# Design review: a minibinder against a DUF1828 domain-containing protein

A phenylalanine near the start of a helix, just past a loop of glycines and arginines, is the landmark of this site. It belongs to a DUF1828 domain-containing protein from Pseudomonadota, and the sequence here may be one domain of it.

Target sequence: MMTNRTQVDLDDLIAAHEWVSCDGPFETAAYISRADGKIYWEGEGIEEELPADIEDGTLYIMVPHRREFDLGARLAIRFAADQLSGADYDQVRAIFGRRGAFARFEDLLDRRGRLQLWYDHQNQALIEALREWCEESGLELSQKRREP

Starting binder: QPTREEEEKEAEEIRQEMQEIRLAFFRLLFEMKQDGKEDDEELKKVLNFLLQKFRPLQNEFDDLIDWLEDEDDDD

Predicted structure:
């Protein structure tokens, strides 16, 4: 049985996710229309008005904040277990037992030539988390704007 | 061990740097939409560069904030 799930553009969703994940002094939000996948933005500097029925959850869904995805230290430790030697992994475990862990983690990866691999991994993990969220929400994540 | 005041200063410094990158990112993004340049590959590379600079700061900030919140919970 084929379903016609509303498609949401990947680049748009990433940008909206970053928007709602701002922890600045101004509150931010973004909403996806379940009808057509269009994203409506809320926050300082946004001149376009929200639809009057934006609060109707049967019509719109809020874009998730980064805290809904556990893509920080847990992801980094998993990456280290998969990609580094046992000695380096032990060092990563020690790094994440103390404050300032990510700066030291990335410095270690840089010395091992793995820093770009980590950035690619982190980005892919975000895309997969957003894809799973879309599926749970009745949406389909699209990459149609990536055509050469 | 850094003092709480030193940690709060570091968190604020990271927050300021994150805010500068966020403003640059969204200013460019909204200008691209306004000018009909959403598919401009060179501008998309600039957006991606800003995100790459932003993510490590966000990770470090979250870690620092979580640590400060744990201190508040420990008496």
């Amino acid at each position: 049985m084929m379903t016609n799930r509303t498609q949401v553009d990947l680049d748009d969703l990433i940008a909206a996710h970053e928007w709602v994940s701002c922890d600045g002094p101004f509150e931010t939000a973004a909403y996806i229309s379940r009808a057509d996948g269009k994203i409506y933005w809320e926050g300082e500097g946004i001149e376009e008005e929200l639809p009057a029925d934006i609060e109707d959850g049967t019509l719109y869904i809020m874009v998730p904040h980064r805290r809904e995805f556990d893509l920080g230290a847990r992801l980094a430790i998993r990456f280290a277990a998969d990609q580094l030697s046992g000695a380096d992994y032990d060092q990563v475990r020690a790094i994440f037992g103390r404050r300032g862990a990510f700066a030291r983690f990335e410095d270690l990866l840089d010395r091992r030539g793995r820093l770009q691999l980590w950035y690619d991994h982190q980005n892919q993990a975000l895309i997969e988390a957003l894809r799973e969220w879309c599926e749970e929400s009745g949406l389909e994540l699209s990459q149609k704007r990536r055509e050469p | 061990q850094p003092t709480r005041e030193e940690e709060e200063k570091e968190a604020e410094e990271i927050r300021q740097e994150m805010q500068e990158i966020r403003l640059a990112f969204f200013r460019l993004l909204f200008e691209m939409k306004q000018d009909g340049k959403e598919d401009d590959e060179e501008l998309k590379k600039v957006l991606n560069f800003l995100l790459q600079k932003f993510r490590p700061l966000q990770n470090e900030f979250d870690d620092l904030i979580d640590w400060l919140e744990d201190e508040d919970d420990d008496d």

All structures, and every gain, loss or preservation of binding, are computed rather than measured.

The binder's second helix passes that phenylalanine, target F102, and the target's R66 and R67, while its first helix meets target W19 and W41. Each candidate is made from, and compared with, the best design so far, called the parent.

## The F102 helix and the surrounding arginines

The predicted verdict on E60D is improved binding. In the binder's second helix, E60 only grazes target F102 and A103. D60 settles against target G100 and F102 and hydrogen-bonds to the backbone of A101, F102 and A103. A helix's first turn exposes amide groups, and the shorter acid probably caps them better. E60D is carried forward.

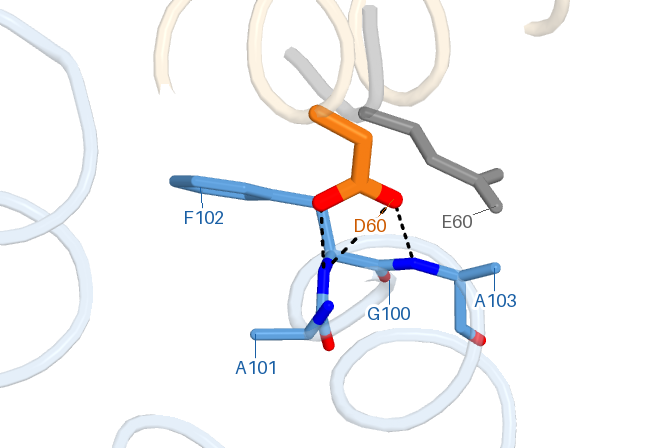
E60D beside target G100, A101, F102 and A103, with the old side chain gray, the new one orange and target residues blue. Each close-up shows one of several predicted models, with close polar atoms joined by dashes; only those that persist from model to model count as bonds in the text.

Binding-wise, the Q58F variant is predicted to be severely impaired. Binder Q58, on the second helix, rests against target R66, whereas F58 finds no lasting partner. The binder shifts, and its E7 loses a salt bridge to target R99. The ring may be too bulky and nonpolar for this spot.

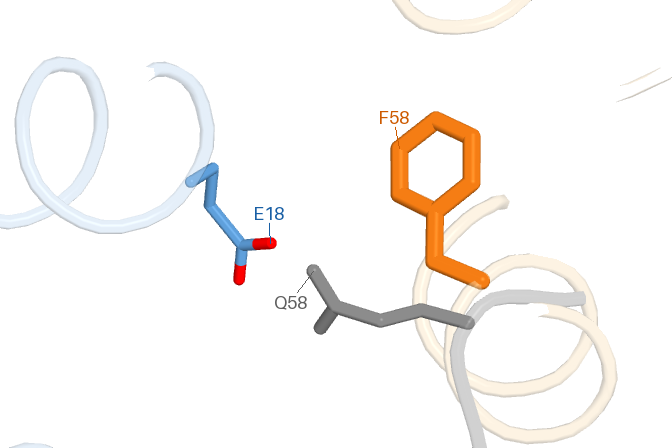
Q58F near target E18, with the parent laid onto the new pose.

If E7A+R55K+Q58T is introduced, binding is expected to weaken sharply. In the first helix, A7 gives up packing and charge pairing with target R99. In the second, K55 keeps the salt bridge to target E18 but drops the hydrogen bond to N123, and T58 still meets target R66. No single substitution can be blamed.

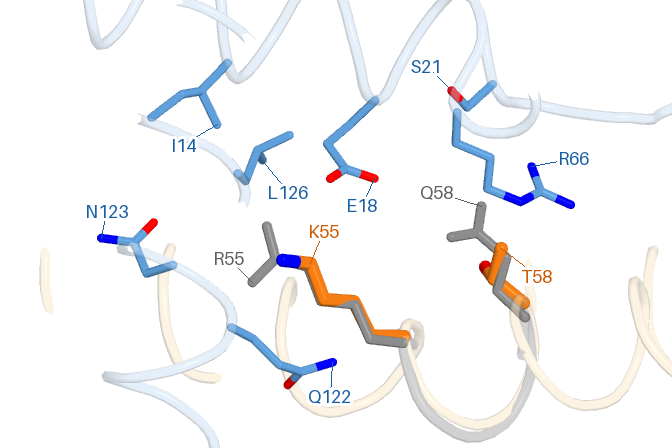
R55K and Q58T among target E18, S21, R66 and N123.

According to the prediction, the E7L variant binds about as well as the parent. Leucine still lies against target R99 but forms no salt bridge, which suggests that this charge pair is dispensable. The parent keeps E7.

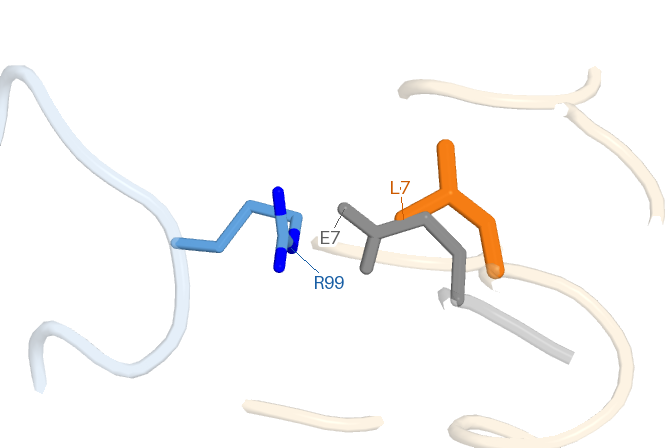
E7L beside target R99.

## From Y119 to R66

Of the parent and the Q52N variant, the better predicted binder is the variant. Either amide sits against target Y119 from the second helix, and binder R55 now also leans on target Q122. The shorter side chain may let the helix seat more closely, though the contacts explain little. Q52N joins the parent.

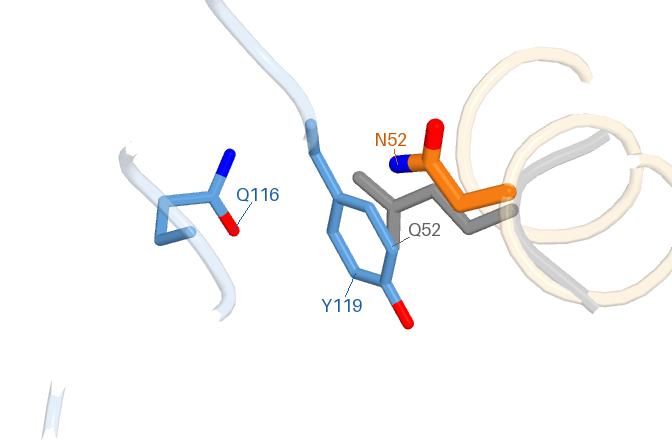
Q52N with target Q116 and Y119.

What Q58F produces in this new parent is much weaker predicted binding. Here binder Q58 both touches target R66 and hydrogen-bonds to the backbone of S21, a bond that a phenyl ring cannot supply. The variant cannot be placed reliably on the target, so its contacts are unknown.

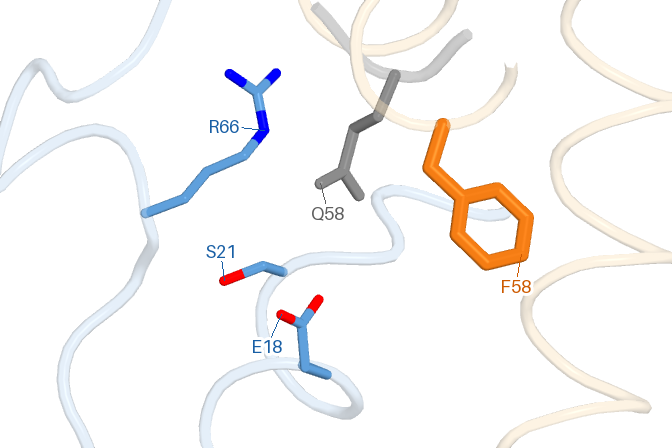
Q58F with target E18, S21 and R66.

The computed verdict on Q58F+F61K+D63H is greatly reduced binding. In the parent's second helix, F61 has no stable partner and D63 merely brushes target F102. The variant again lacks a trustworthy placement. Q58F could account for that alone, so little follows about the other substitutions.

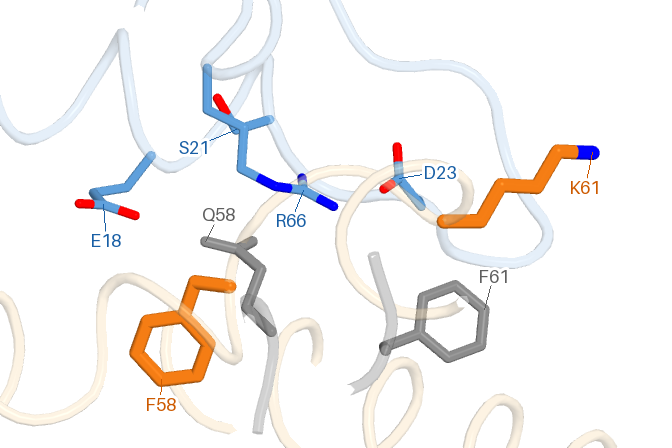
Q58F and F61K near target E18, S21, D23 and R66, with the variant laid onto the parent's pose.

## The tryptophan patch and the central helix contacts

In modelled binding, the R22H+K33R+P56M variant is improved. On the first helix, H22 keeps contact with target C22 and adds W19, while R33 preserves the salt bridge to target D12. On the second, M56 adds target A103 to proline's contacts with F102 and E106. Methionine also suits a helix better, but the credit cannot be divided. All three are carried forward.

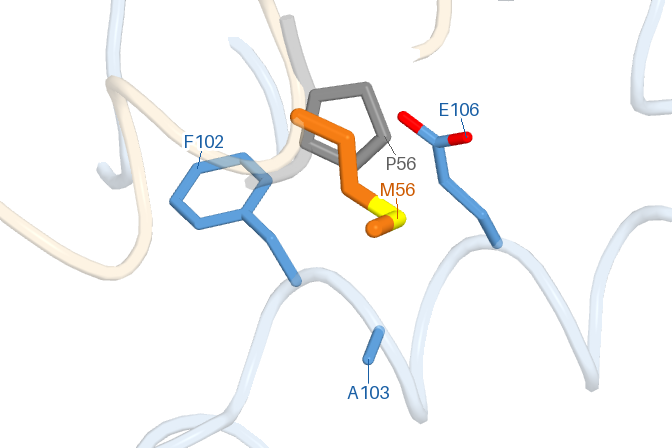
P56M with target F102, A103 and E106.

Introducing F26V+R33N+D62Q is expected to weaken binding greatly. The smaller V26 still reaches target E18, W19 and W41 but loses C22. Binder N33 forfeits the salt bridge to target D12, and binder Q62 those to target R66 and R67. The binder also moves. Lost aromatic bulk and lost charge pairing are both plausible causes.

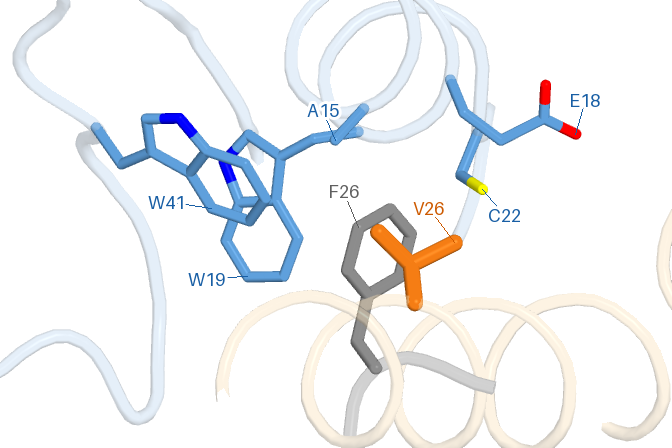
F26V among target A15, E18, W19, C22 and W41.

The prediction has the Q58L variant binding worse than the parent. Leucine maintains contact with target R66 but cannot hydrogen-bond to the S21 backbone. Taken with Q58F, this suggests that the position needs glutamine's polar tip as well as its slim shape.

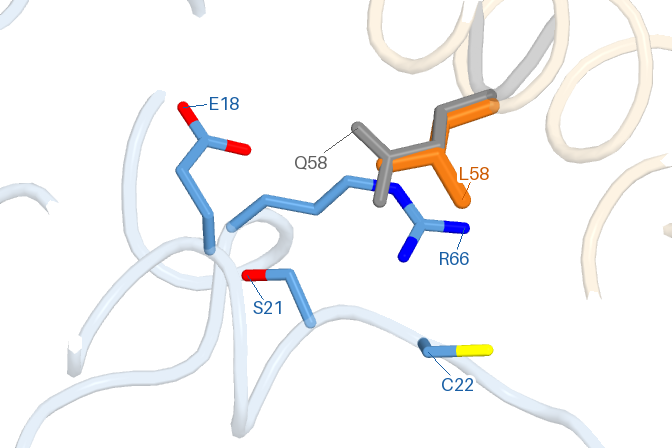
Q58L with target E18, S21, C22 and R66.

Between the parent and E10Q+F54L+R55F+N59E, the better computed binder is the parent. Binder F55 trades arginine's polar links to target E18 and N123 for packing against L71 and Q122. Binder E59 keeps target F102 and adds G72, binder L54 meets target E18, and binder Q10 loses a faint touch on target G100. Meanwhile binder F30 leaves target W19 and I46. The new contacts apparently fail to repay these losses.

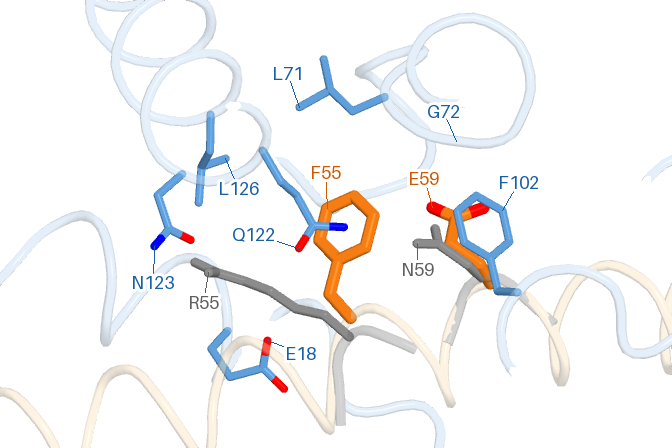
R55F and N59E among target E18, L71, G72, F102, Q122 and N123.

## The R99 loop and its neighbours

What L64V produces is essentially unaltered predicted binding. On the second helix, the shorter valine nearly lets go of target R99, while binder F61 picks up target D23. Leucine's contact seems either minor or compensated. L64 stays.

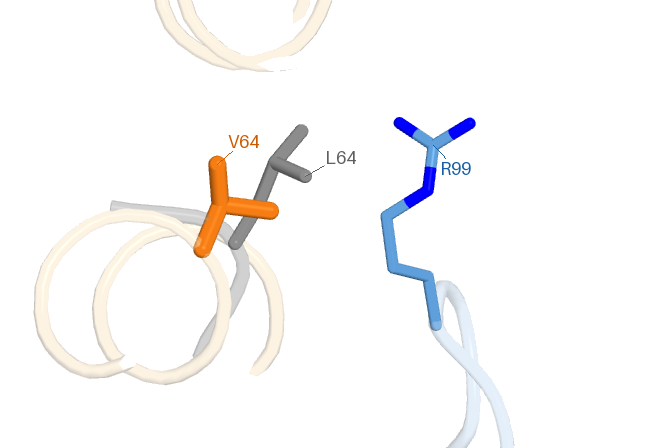
L64V beside target R99.

For P2D+Q58E+D60L, the modelled verdict is a large loss of binding. No dependable arrangement emerges, so only the parent's contacts offer clues. Leucine cannot reproduce binder D60's hydrogen bonds to the target backbone at A101 to A103. Binder E58 lacks the amide that bonds to target S21, and D2 replaces a proline lying against target R99. Losing the helix cap is a likely contributor, but it is not isolated.

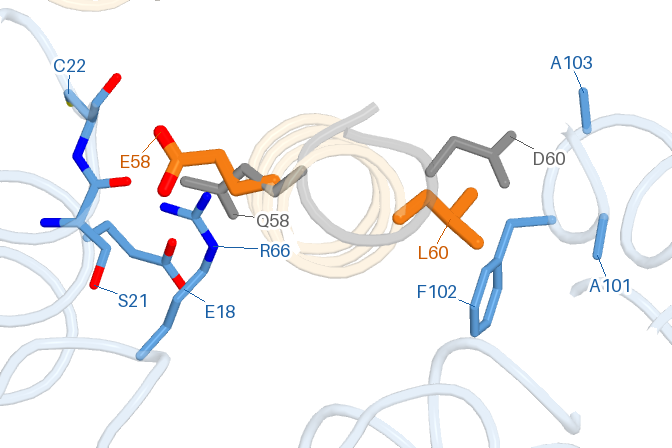
D60L and Q58E near target S21, R66, A101, F102 and A103, with the variant laid onto the parent's pose.

As for binding, E10D+F30P+D62H is computed to be badly impaired. Binder P30 abandons phenylalanine's contacts with target W19, W41 and I46, and may distort the first helix. Binder H62 replaces an acid close to target D23 with a hydrogen bond to it, yet sacrifices the salt bridges to R66 and R67. Binder D10 loses only a glancing contact with target G100, so the other two are likelier causes.

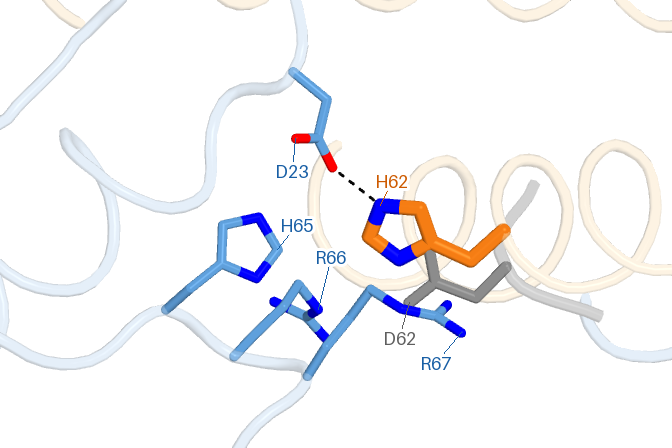
D62H with target D23, H65, R66 and R67.

If F54L+D63H+W67M+E69A is introduced, binding is predicted to improve. All four lie on the second helix. Where binder D63 has no lasting contact, H63 hydrogen-bonds to the backbone of target F96 and nestles against F96 and A101. Binder M67 lies along target R98, whereas tryptophan only skims R99. Binder L54 remains marginal and A69 stays out of contact. The loop contacts are the most plausible source of the gain, though no substitution is tested alone. All four are carried forward.

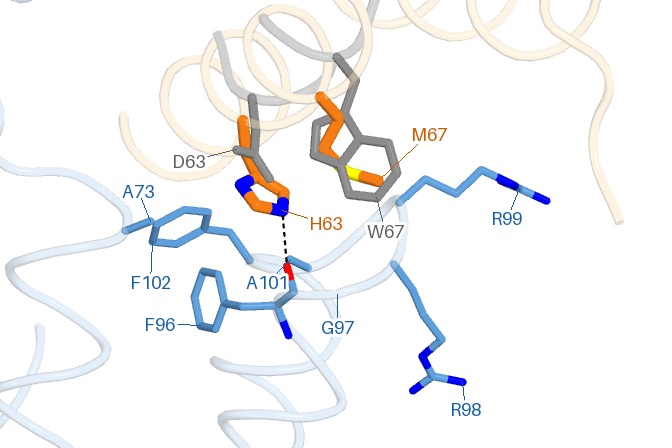
D63H and W67M beside target F96, R98, R99 and A101.

By the prediction, the P2D variant binds much as the parent does. Near the binder's N-terminus, proline rests on target R99, while aspartate holds no steady contact despite its complementary charge. Binder E7 moves against target R99, perhaps compensating. P2 stays.

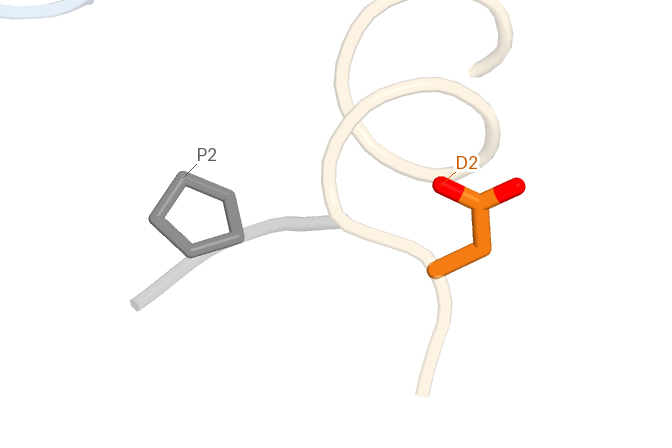
P2D, with the parent laid onto the new pose and no target residue close enough to draw.

## The whole interface

The best design carries R22H+K33R+Q52N+F54L+P56M+E60D+D63H+W67M+E69A. It is predicted to bind far better than the starting binder, and its interface is modelled with confidence.

Final sequence: QPTREEEEKEAEEIRQEMQEIHLAFFRLLFEMRQDGKEDDEELKKVLNFLLNKLRMLQNDFDHLIDMLADEDDDD

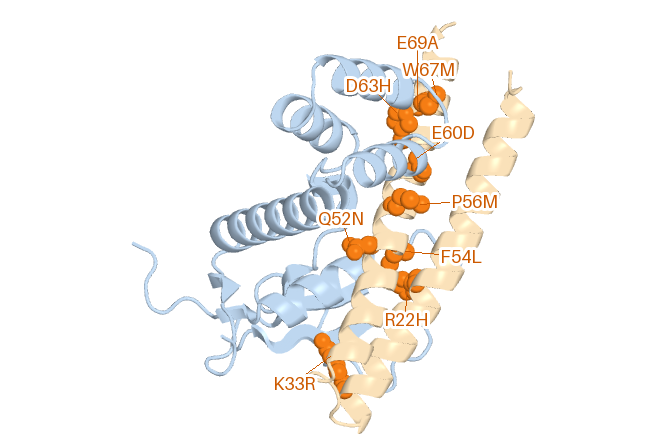
The final complex, with the target pale blue, the binder pale orange and side chains that differ from the start as orange spheres.

The predictions favor a closely fitted polar core on the binder's second helix. Single substitutions support aspartate at 60 to cap the target's F102 helix, glutamine at 58 beside target R66, and asparagine at 52 against target Y119. Evidence from combined substitutions favors keeping binder R55 for target E18 and N123, binder D62 for target R66 and R67, and binder F26 and F30 over the target's tryptophans.

Also favored, though only within groups, are binder H22 by target W19, a basic residue at 33 for target D12, binder M56 by target F102, and binder H63 and M67 along the target's F96 to A101 stretch. Binder positions 2, 7 and 64, all near target R99, tolerate the single changes tried without gaining from them.

The predictions argue most directly against hydrophobic side chains at binder position 58. With less certainty, they also discourage leucine at 60, proline at 30, a smaller residue at 26, and removing the charge at 55 or 62.